# Nanobody substitutions against an Oceanimonas CZB domain-containing protein

The target is a CZB domain-containing protein from Oceanimonas, possibly just one domain of it.

Target sequence: MRQVIQRNAAVAFLEAVKLDHAVWKSDIYQRIEQQQFEQPVSTHTECRLGKWYYEGRGARLYSHLSSYRNLEGGHKRVHEQGALALTAFAAGEVEEGLACLQAMEAASLDVTRQLEALGGEAIDAA

Starting nanobody binder, numbered sequentially along the chain: DVQLVESGGGLVQAGGSLGLSCAASGTIGIIIVAGWYRQAPGKQREMVATSDLMGKINYADSAKGRFTISRDNAKNTVYLQMNSLKPEDTAVYYCNYKILLGIGGVENYWGQGTQVTVSS

The predicted pose of the binder on its target:
């Protein structure tokens, strides 16, 4: 009973994190479209995945898994490149902003792949 | 998908003026750059004018002082006002939009082209 509940909760959490990042990225694009650059965006340590990774159950339960350890770099890069994109657009540096968005999206794909792998590893380990 | 429709081309005498327009329709992402290019017979397509999201404008040397690019963001339309036209301005004029499609990246869209012919 407890293992099944823990597996289902882990899978649901990982899917929720993927949605959170989709929403976070959508906010980046909306700010660019509206030319609204003044408000900060959350850093990789301030979002739900970051809190889980550094301060929560992720570190306790999954730190031994390669897909877990591989999350950090890509996750940090998503947040950094999104913020840098906004800074570049605010400065009128459109080509730099576009390069930052492409780097953000590449990192986002890496994070998604690692979350999918982690979900599989968590299920198997349970 | 995005569709671009140019209009405003035609035949004009040297020293005359023409206004081109290009309207974008369909499911639109964020238009990062809108611009005009031209291709004369036997030549490569060349940039004439571009306008980016932040309002930066670039002109080819051949267009400076004679051509003016402008945008109407509400209508997703870019314009090229061409004054003091010369026979060497004869070309097919193409609009180009660079559109940010989110996860799909940046895509270039081209119109079908509109002929501008300047007679001496």
């Amino acid at each position: 009973m407890r293992q099944v509940i823990q597996r289902n909760a882990a899978v649901a959490f990982l899917e929720a994190v993927k949605l959170d990042h989709a929403v976070w990225k959508s906010d980046i694009y909306q700010r660019i479209e509206q030319q609204q650059f003044e408000q900060p965006v959350s850093t990789h340590t301030e979002c739900r995945l970051g809190k889980w990774y550094y301060e929560g159950r992720g570190a306790r339960l999954y730190s031994h898994l390669s897909s877990y350890r591989n999350l950090e770099g890509g996750h940090k890069r998503v947040h950094e490149q999104g913020a840098l994109a906004l800074t570049a657009f605010a400065a009128g540096e459109v080509e730099e902003g576009l390069a930052c968005l492409q780097a953000m999206e590449a990192a986002s794909l890496d994070v998604t792949r690692q979350l999918e792998a982690l979900g599989g590893e968590a299920i198997d380990a349970a | 998908d995005v569709q671009l429709v140019e209009s405003g081309g035609g035949l004009v005498q040297a020293g005359g003026s023409l206004g081109l327009s290009c309207a974008a329709s369909g499911t639109i992402g964020i238009i990062i750059v809108a611009g005009w290019y031209r291709q004369a017979p036997g030549k490569q397509r060349e940039m004439v004018a571009t306008s980016d999201l932040m309002g930066k404008i670039n002109y080819a040397d051949s267009a400076k002082g004679r051509f003016t690019i402008s945008r109407d963001n509400a209508k997703n339309t870019v314009y090229l006002q061409m004054n003091s036209l010369k026979p060497e301005d004869t070309a097919v004029y193409y609009c180009n939009y660079k559109i940010l499609l989110g996860i799909g990246g940046v895509e270039n869209y081209w119109g079908q082209g509109t002929q501008v012919t300047v007679s001496s």

All structures and binding effects here are model predictions, and experiments might show otherwise.

## Around binder position 100

Do the binder substitutions Asp52 to Leu and Leu100 to Ala favour or disfavour binding? Asp52, in CDR2, rests on target Val94, and Leu100, in CDR3, on target Tyr29 and Leu101.

Prediction: They strongly disfavour it, so the starting design remains the incumbent. The variant has no reliable pose. Alanine probably leaves a hydrophobic gap, though Leu52 could also contribute.

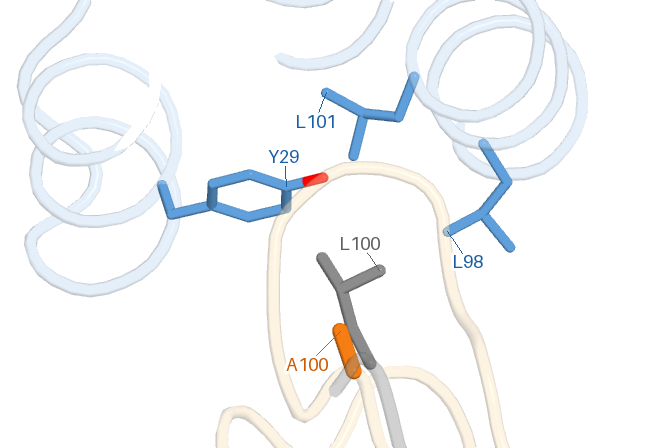
Leu100 to Ala, overlaid on the earlier pose by target Tyr29, Leu98 and Leu101, with the old side chain grey, the new one orange and target residues blue. Throughout, dashed lines are the polar contacts of just the one model drawn; the description keeps to bonds found in a majority of the models.

Does Leu100 to Phe improve complementarity where the binder's leucine meets target Tyr29 and Leu101?

Prediction: Yes, binding improves, and this variant becomes the incumbent. The ring adds target Leu98 and Gln102, probably filling this largely hydrophobic patch better. The pose shifts: binder Ile103 gains target Ala106 and a backbone hydrogen bond to Gln102. The backbone bond to target Gln35 passes from binder Leu53 to Met54, and binder Ile30 loses target Glu33.

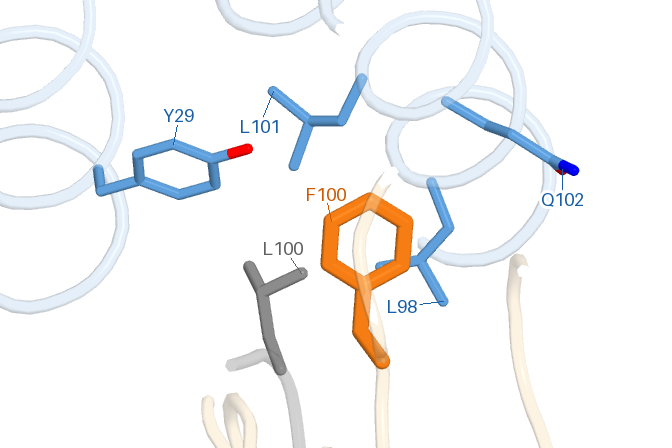
Leu100 to Phe among target Tyr29, Leu98, Leu101 and Gln102.

What is the impact of Gly102 to Tyr with Gly104 to Pro? Both CDR3 glycines graze target Gln102, and Gly102 also brushes target Glu105.

Prediction: Strongly negative, most likely, and both glycines stay. No convincing pose emerges. Glycine permits backbone shapes that other residues resist, proline especially, so either substitution may distort the loop.

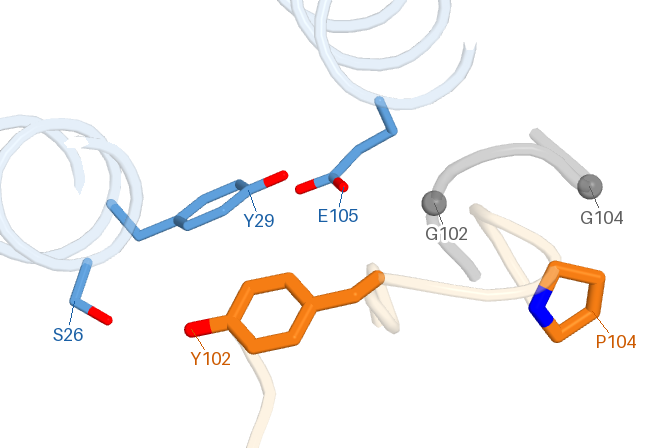
Gly102 to Tyr and Gly104 to Pro, with target Ser26, Tyr29 and Glu105.

## Along the target's helices

Is binding better after Ile30 to Val and Ile103 to Met? In CDR1, Ile30 touches target Tyr29. Binder Ile103 lies against target Glu105, Ala106 and Leu109, its backbone hydrogen-bonded to Gln102.

Prediction: No, it is worse, and the incumbent stands. Both replacements keep the same partners, so the contacts do not explain the decline.

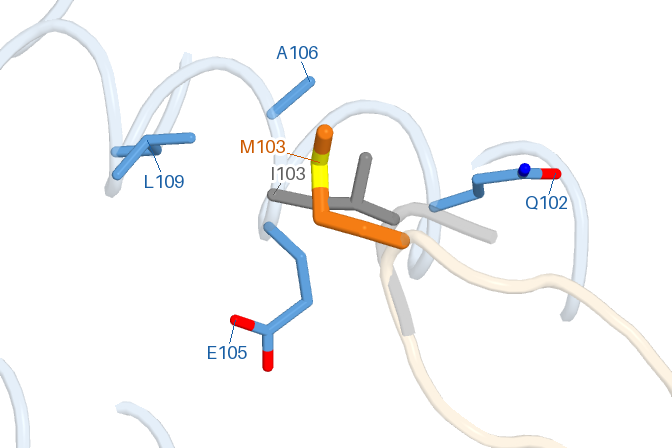
Ile103 to Met beside target Gln102, Glu105, Ala106 and Leu109.

Does Val106 to Met favour or disfavour binding? This CDR3 valine now only skims target Leu98.

Prediction: It disfavours binding, so valine stays. Methionine makes equally faint contact, while binder Leu53 regains its backbone hydrogen bond to target Gln35. Neither change accounts for the loss.

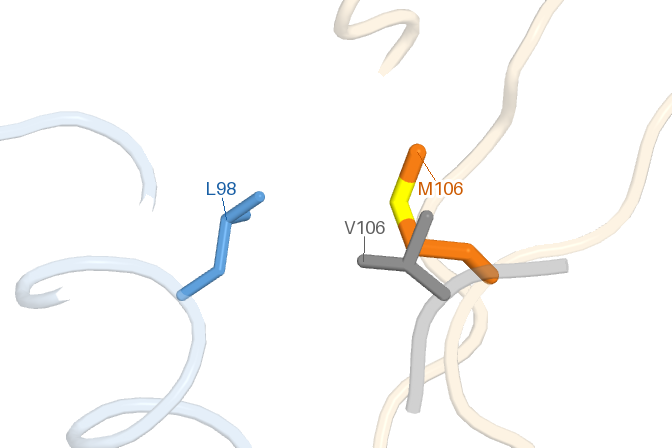
Val106 to Met near target Leu98.

Does Leu53 to Ala improve the fit of CDR2, where the leucine lightly touches target Ile32?

Prediction: No, binding worsens, and leucine is retained. Alanine has no lasting contact with the target. Even a marginal leucine may cover some hydrophobic surface or support its own loop.

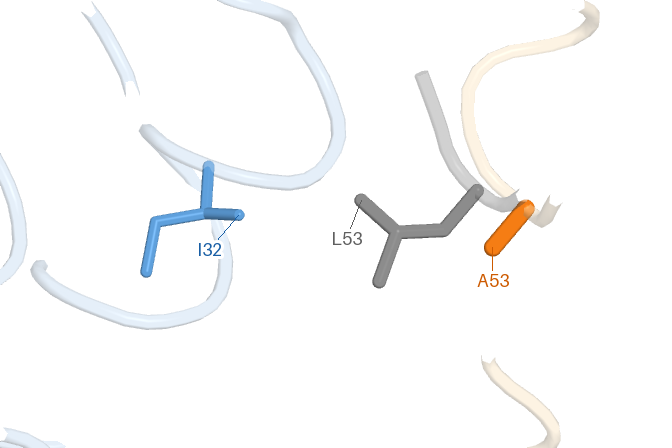
Leu53 to Ala near target Ile32.

How would you describe the impact of Phe100 to Tyr with Gly105 to Leu? Binder Phe100 sits among target Tyr29, Leu98, Leu101 and Gln102, and binder Gly105 grazes that glutamine.

Prediction: Very negative, most likely, leaving the incumbent in place. The variant cannot be placed with confidence. Burying a hydroxyl could be costly, as could losing a flexible glycine, and the two effects cannot be separated.

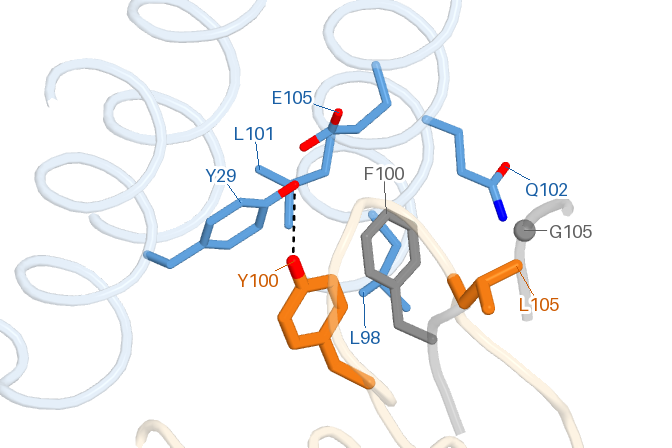
Phe100 to Tyr and Gly105 to Leu, with target Tyr29, Leu98, Leu101, Gln102 and Glu105.

Is binding better after Ile32 to Lys and Phe100 to Leu, or not? Binder Ile32 leans on target Leu98, part of the patch that Phe100 covers.

Prediction: It is much worse, and neither substitution is kept. There is no dependable pose. The starting design had one with Leu100, so suspicion falls on placing a charged lysine against hydrophobic surface, on top of losing the ring.

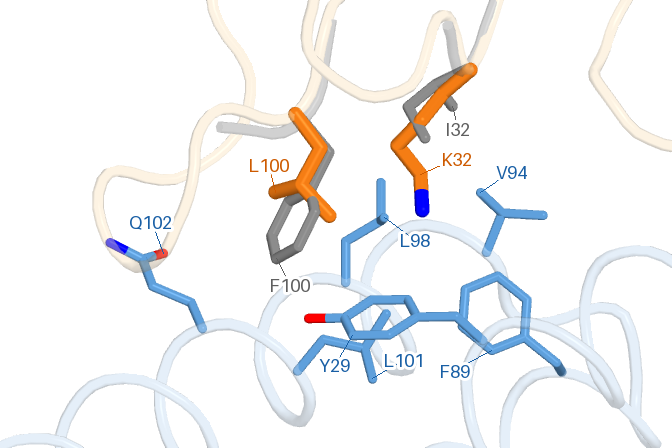
Phe100 to Leu and Ile32 to Lys, overlaid on the earlier pose by target Tyr29, Phe89, Val94, Leu98, Leu101 and Gln102.

## Near target Gln35 and Gln102

Do Ile30 to Leu and Met54 to Leu favour or disfavour binding? Binder Ile30 touches target Tyr29. Binder Met54 meets target Phe37, Phe89 and Gln35, bonding to the last through its backbone.

Prediction: They favour it, and the pair joins the incumbent. Leu30 adds target Glu33. Leu54 keeps the Gln35 contacts but trades the phenylalanines for target Gly92 and Val94. Either leucine may fit more snugly.

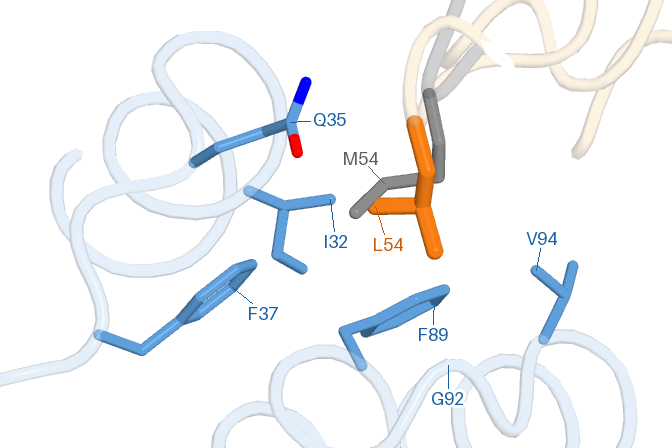
Met54 to Leu among target Ile32, Gln35, Phe37, Phe89, Gly92 and Val94.

Do Ile103 to Ser and Gly104 to Val improve complementarity? Binder Ile103 bonds to target Gln102 and covers Glu105, Ala106 and Leu109, while binder Gly104 brushes Gln102.

Prediction: No, binding worsens, and the incumbent holds. Ser103 loses the backbone bond and only skims target Gln102 and Glu105, and Val104 adds nothing. Lost hydrophobic packing is a plausible cause, though valine may also strain the loop.

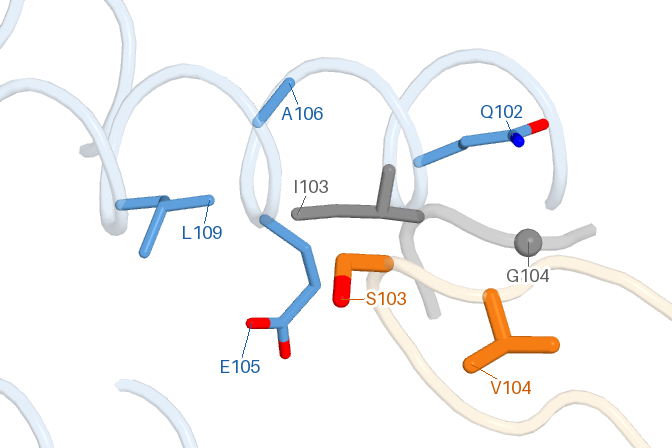
Ile103 to Ser and Gly104 to Val, with target Gln102, Glu105, Ala106 and Leu109.

What impact does Gly102 to Asp have, at a binder position just touching target Gln102 and Glu105?

Prediction: Negative, most likely, so glycine stays. Aspartate puts a negative charge near target Glu105, and binder Ile103 loses its backbone bond to target Gln102 and its contact with Ala106. Repulsion, lost flexibility or both probably unsettle the loop.

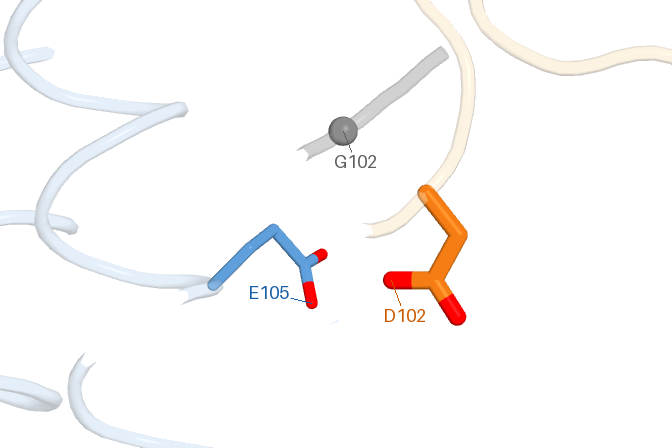
Gly102 to Asp beside target Glu105.

Is binding better after Phe100 to Trp? The binder's phenylalanine contacts target Tyr29, Leu98, Leu101 and Gln102.

Prediction: No, it is worse, and phenylalanine remains. Tryptophan keeps those partners and adds a hydrogen bond to Tyr29, but binder Ile103 loses target Leu109 and its bond to Gln102. The larger ring seems to gain locally at the expense of the loop beside it.

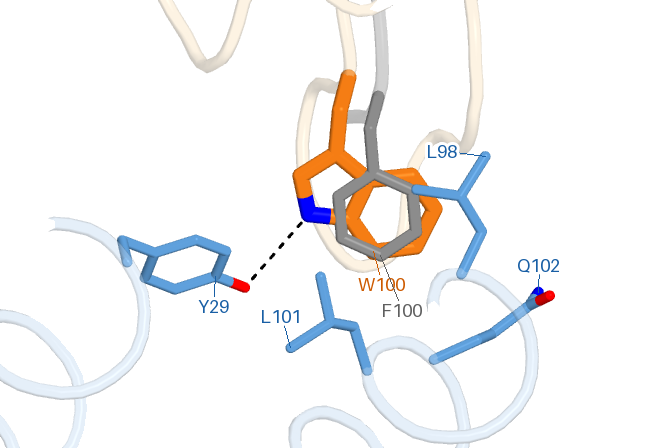
Phe100 to Trp among target Tyr29, Leu98, Leu101 and Gln102.

Do Asp52 to Tyr and Gly55 to Val favour or disfavour binding? These CDR2 residues make faint contact with target Val94 and Gln35, respectively.

Prediction: They disfavour it, and both are dropped. Each new side chain presses more firmly on its partner, but binder Leu54 stops packing against target Gln35, Gly92 and Val94. The added bulk probably displaces a more useful neighbour.

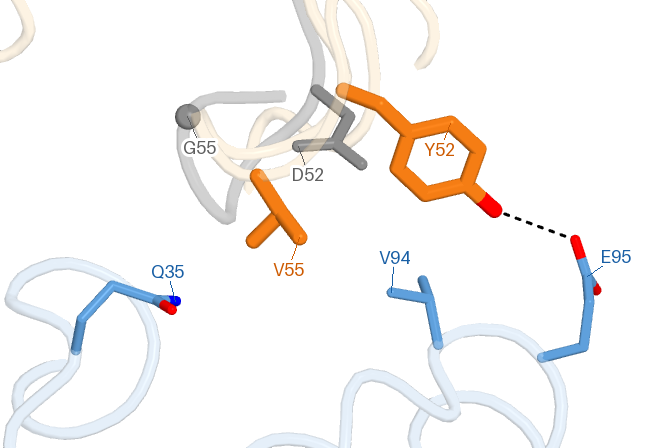
Asp52 to Tyr and Gly55 to Val, with target Gln35, Val94 and Glu95.

## CDR1 and the neighbouring loops

Do Gly29 to Ile and Ile32 to Val improve complementarity? Binder Gly29 has no persistent target contact, and binder Ile32 rests on target Leu98.

Prediction: Yes, binding improves, making this the incumbent. Ile29 reaches target Tyr29, while the smaller Val32 still meets Leu98. The new hydrophobic contact is a likely contributor, though neither substitution is tested alone.

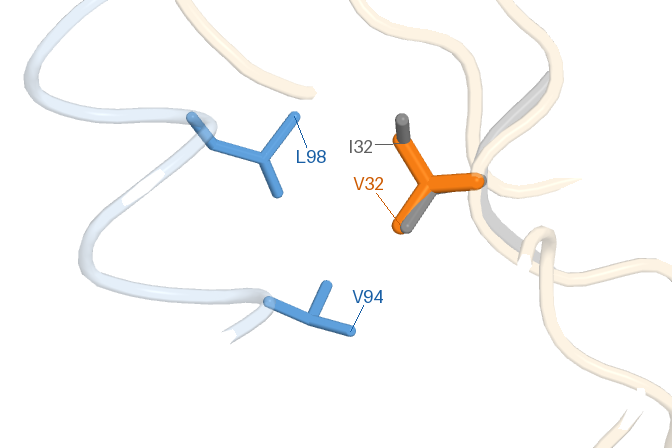
Ile32 to Val near target Val94 and Leu98.

How would you describe the impact of Leu30 to Trp with Gly104 to His? Binder Leu30 now lies against target Ile32 and Glu33, and binder Gly104 grazes target Gln102.

Prediction: Negative, most likely, so the incumbent is unchanged. Trp30 adds target Tyr29, Leu98 and Leu101 and a hydrogen bond to Glu33, but binder Ile29 loses Tyr29. His104 still only grazes Gln102. Crowding in CDR1 or the lost glycine may outweigh the extra contacts.

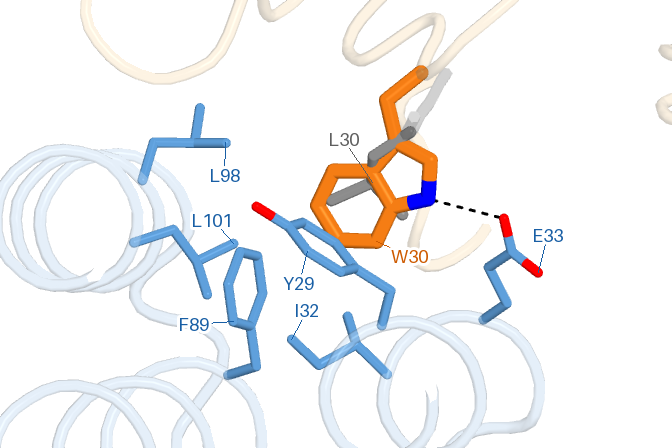
Leu30 to Trp among target Tyr29, Ile32, Glu33, Phe89, Leu98 and Leu101.

Is binding better after Leu54 to Gln and Ile103 to Phe? Binder Leu54 now contacts target Gln35, Phe89, Gly92 and Val94, and binder Ile103 covers target Glu105, Ala106 and Leu109. Their backbones bond to target Gln35 and Gln102, respectively.

Prediction: No, it is worse, and neither is adopted. Gln54 hydrogen-bonds to Gln35 and the Phe89 backbone but packs only against Gln35 and Val94. Phe103 keeps its backbone bond but packs only against Ala106. Binder Leu53 gains target Ile32, which apparently cannot offset the reduced packing.

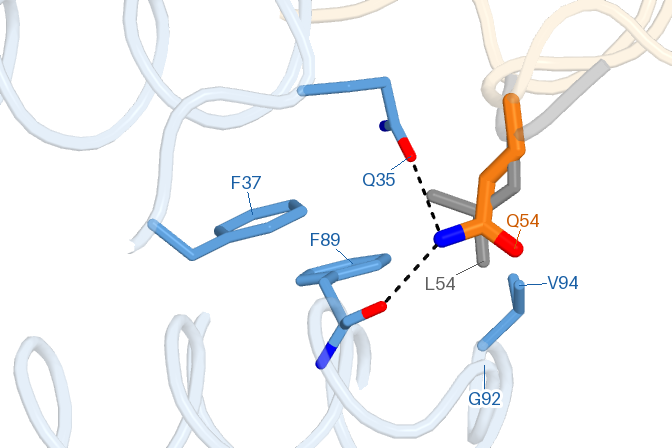
Leu54 to Gln among target Gln35, Phe37, Phe89, Gly92 and Val94.

## What the target wants

The best design overall carries Gly29 to Ile, Ile30 to Leu, Ile32 to Val, Met54 to Leu and Leu100 to Phe. It has a confidently modelled interface and is predicted to bind far better than the start.

Final sequence: DVQLVESGGGLVQAGGSLGLSCAASGTIILIVVAGWYRQAPGKQREMVATSDLLGKINYADSAKGRFTISRDNAKNTVYLQMNSLKPEDTAVYYCNYKIFLGIGGVENYWGQGTQVTVSS

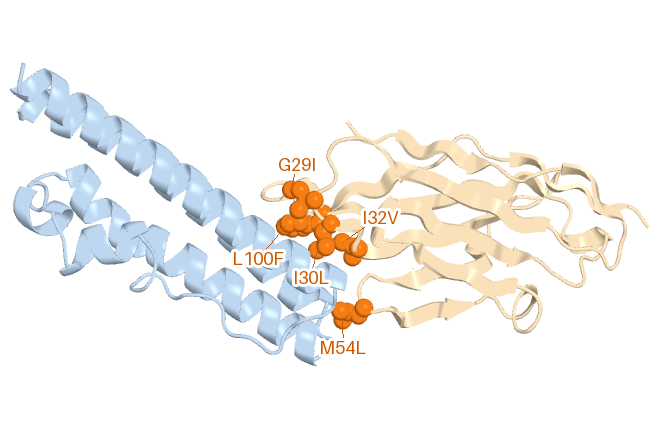
The final complex, with the target pale blue, the binder pale orange and side chains that differ from the start as orange spheres.

The predictions favour well-fitted hydrophobic side chains on all three binder loops. In CDR3, Phe100 suits the patch of target Tyr29, Leu98, Leu101 and Gln102 better than leucine or tryptophan. Binder Ile103 covers target Ala106 and Leu109 while its backbone bonds to Gln102.

In CDR1, they favour aliphatic residues: Ile29 on target Tyr29, Leu30 on target Ile32 and Glu33, and Val32 on target Leu98. In CDR2, Leu53 meets target Phe89, and Leu54 spans target Phe89, Gly92 and Val94 with its backbone bonded to Gln35.

They disfavour negative charge near target Glu105, trimming binder Leu53 and lengthening binder Val106. On evidence from paired substitutions, they also argue against lysine facing target Leu98 and against replacing the binder's glycines at 55, 104 and 105. Extra bulk or hydrogen bonds are not expected to help when they cost a neighbouring residue its contacts.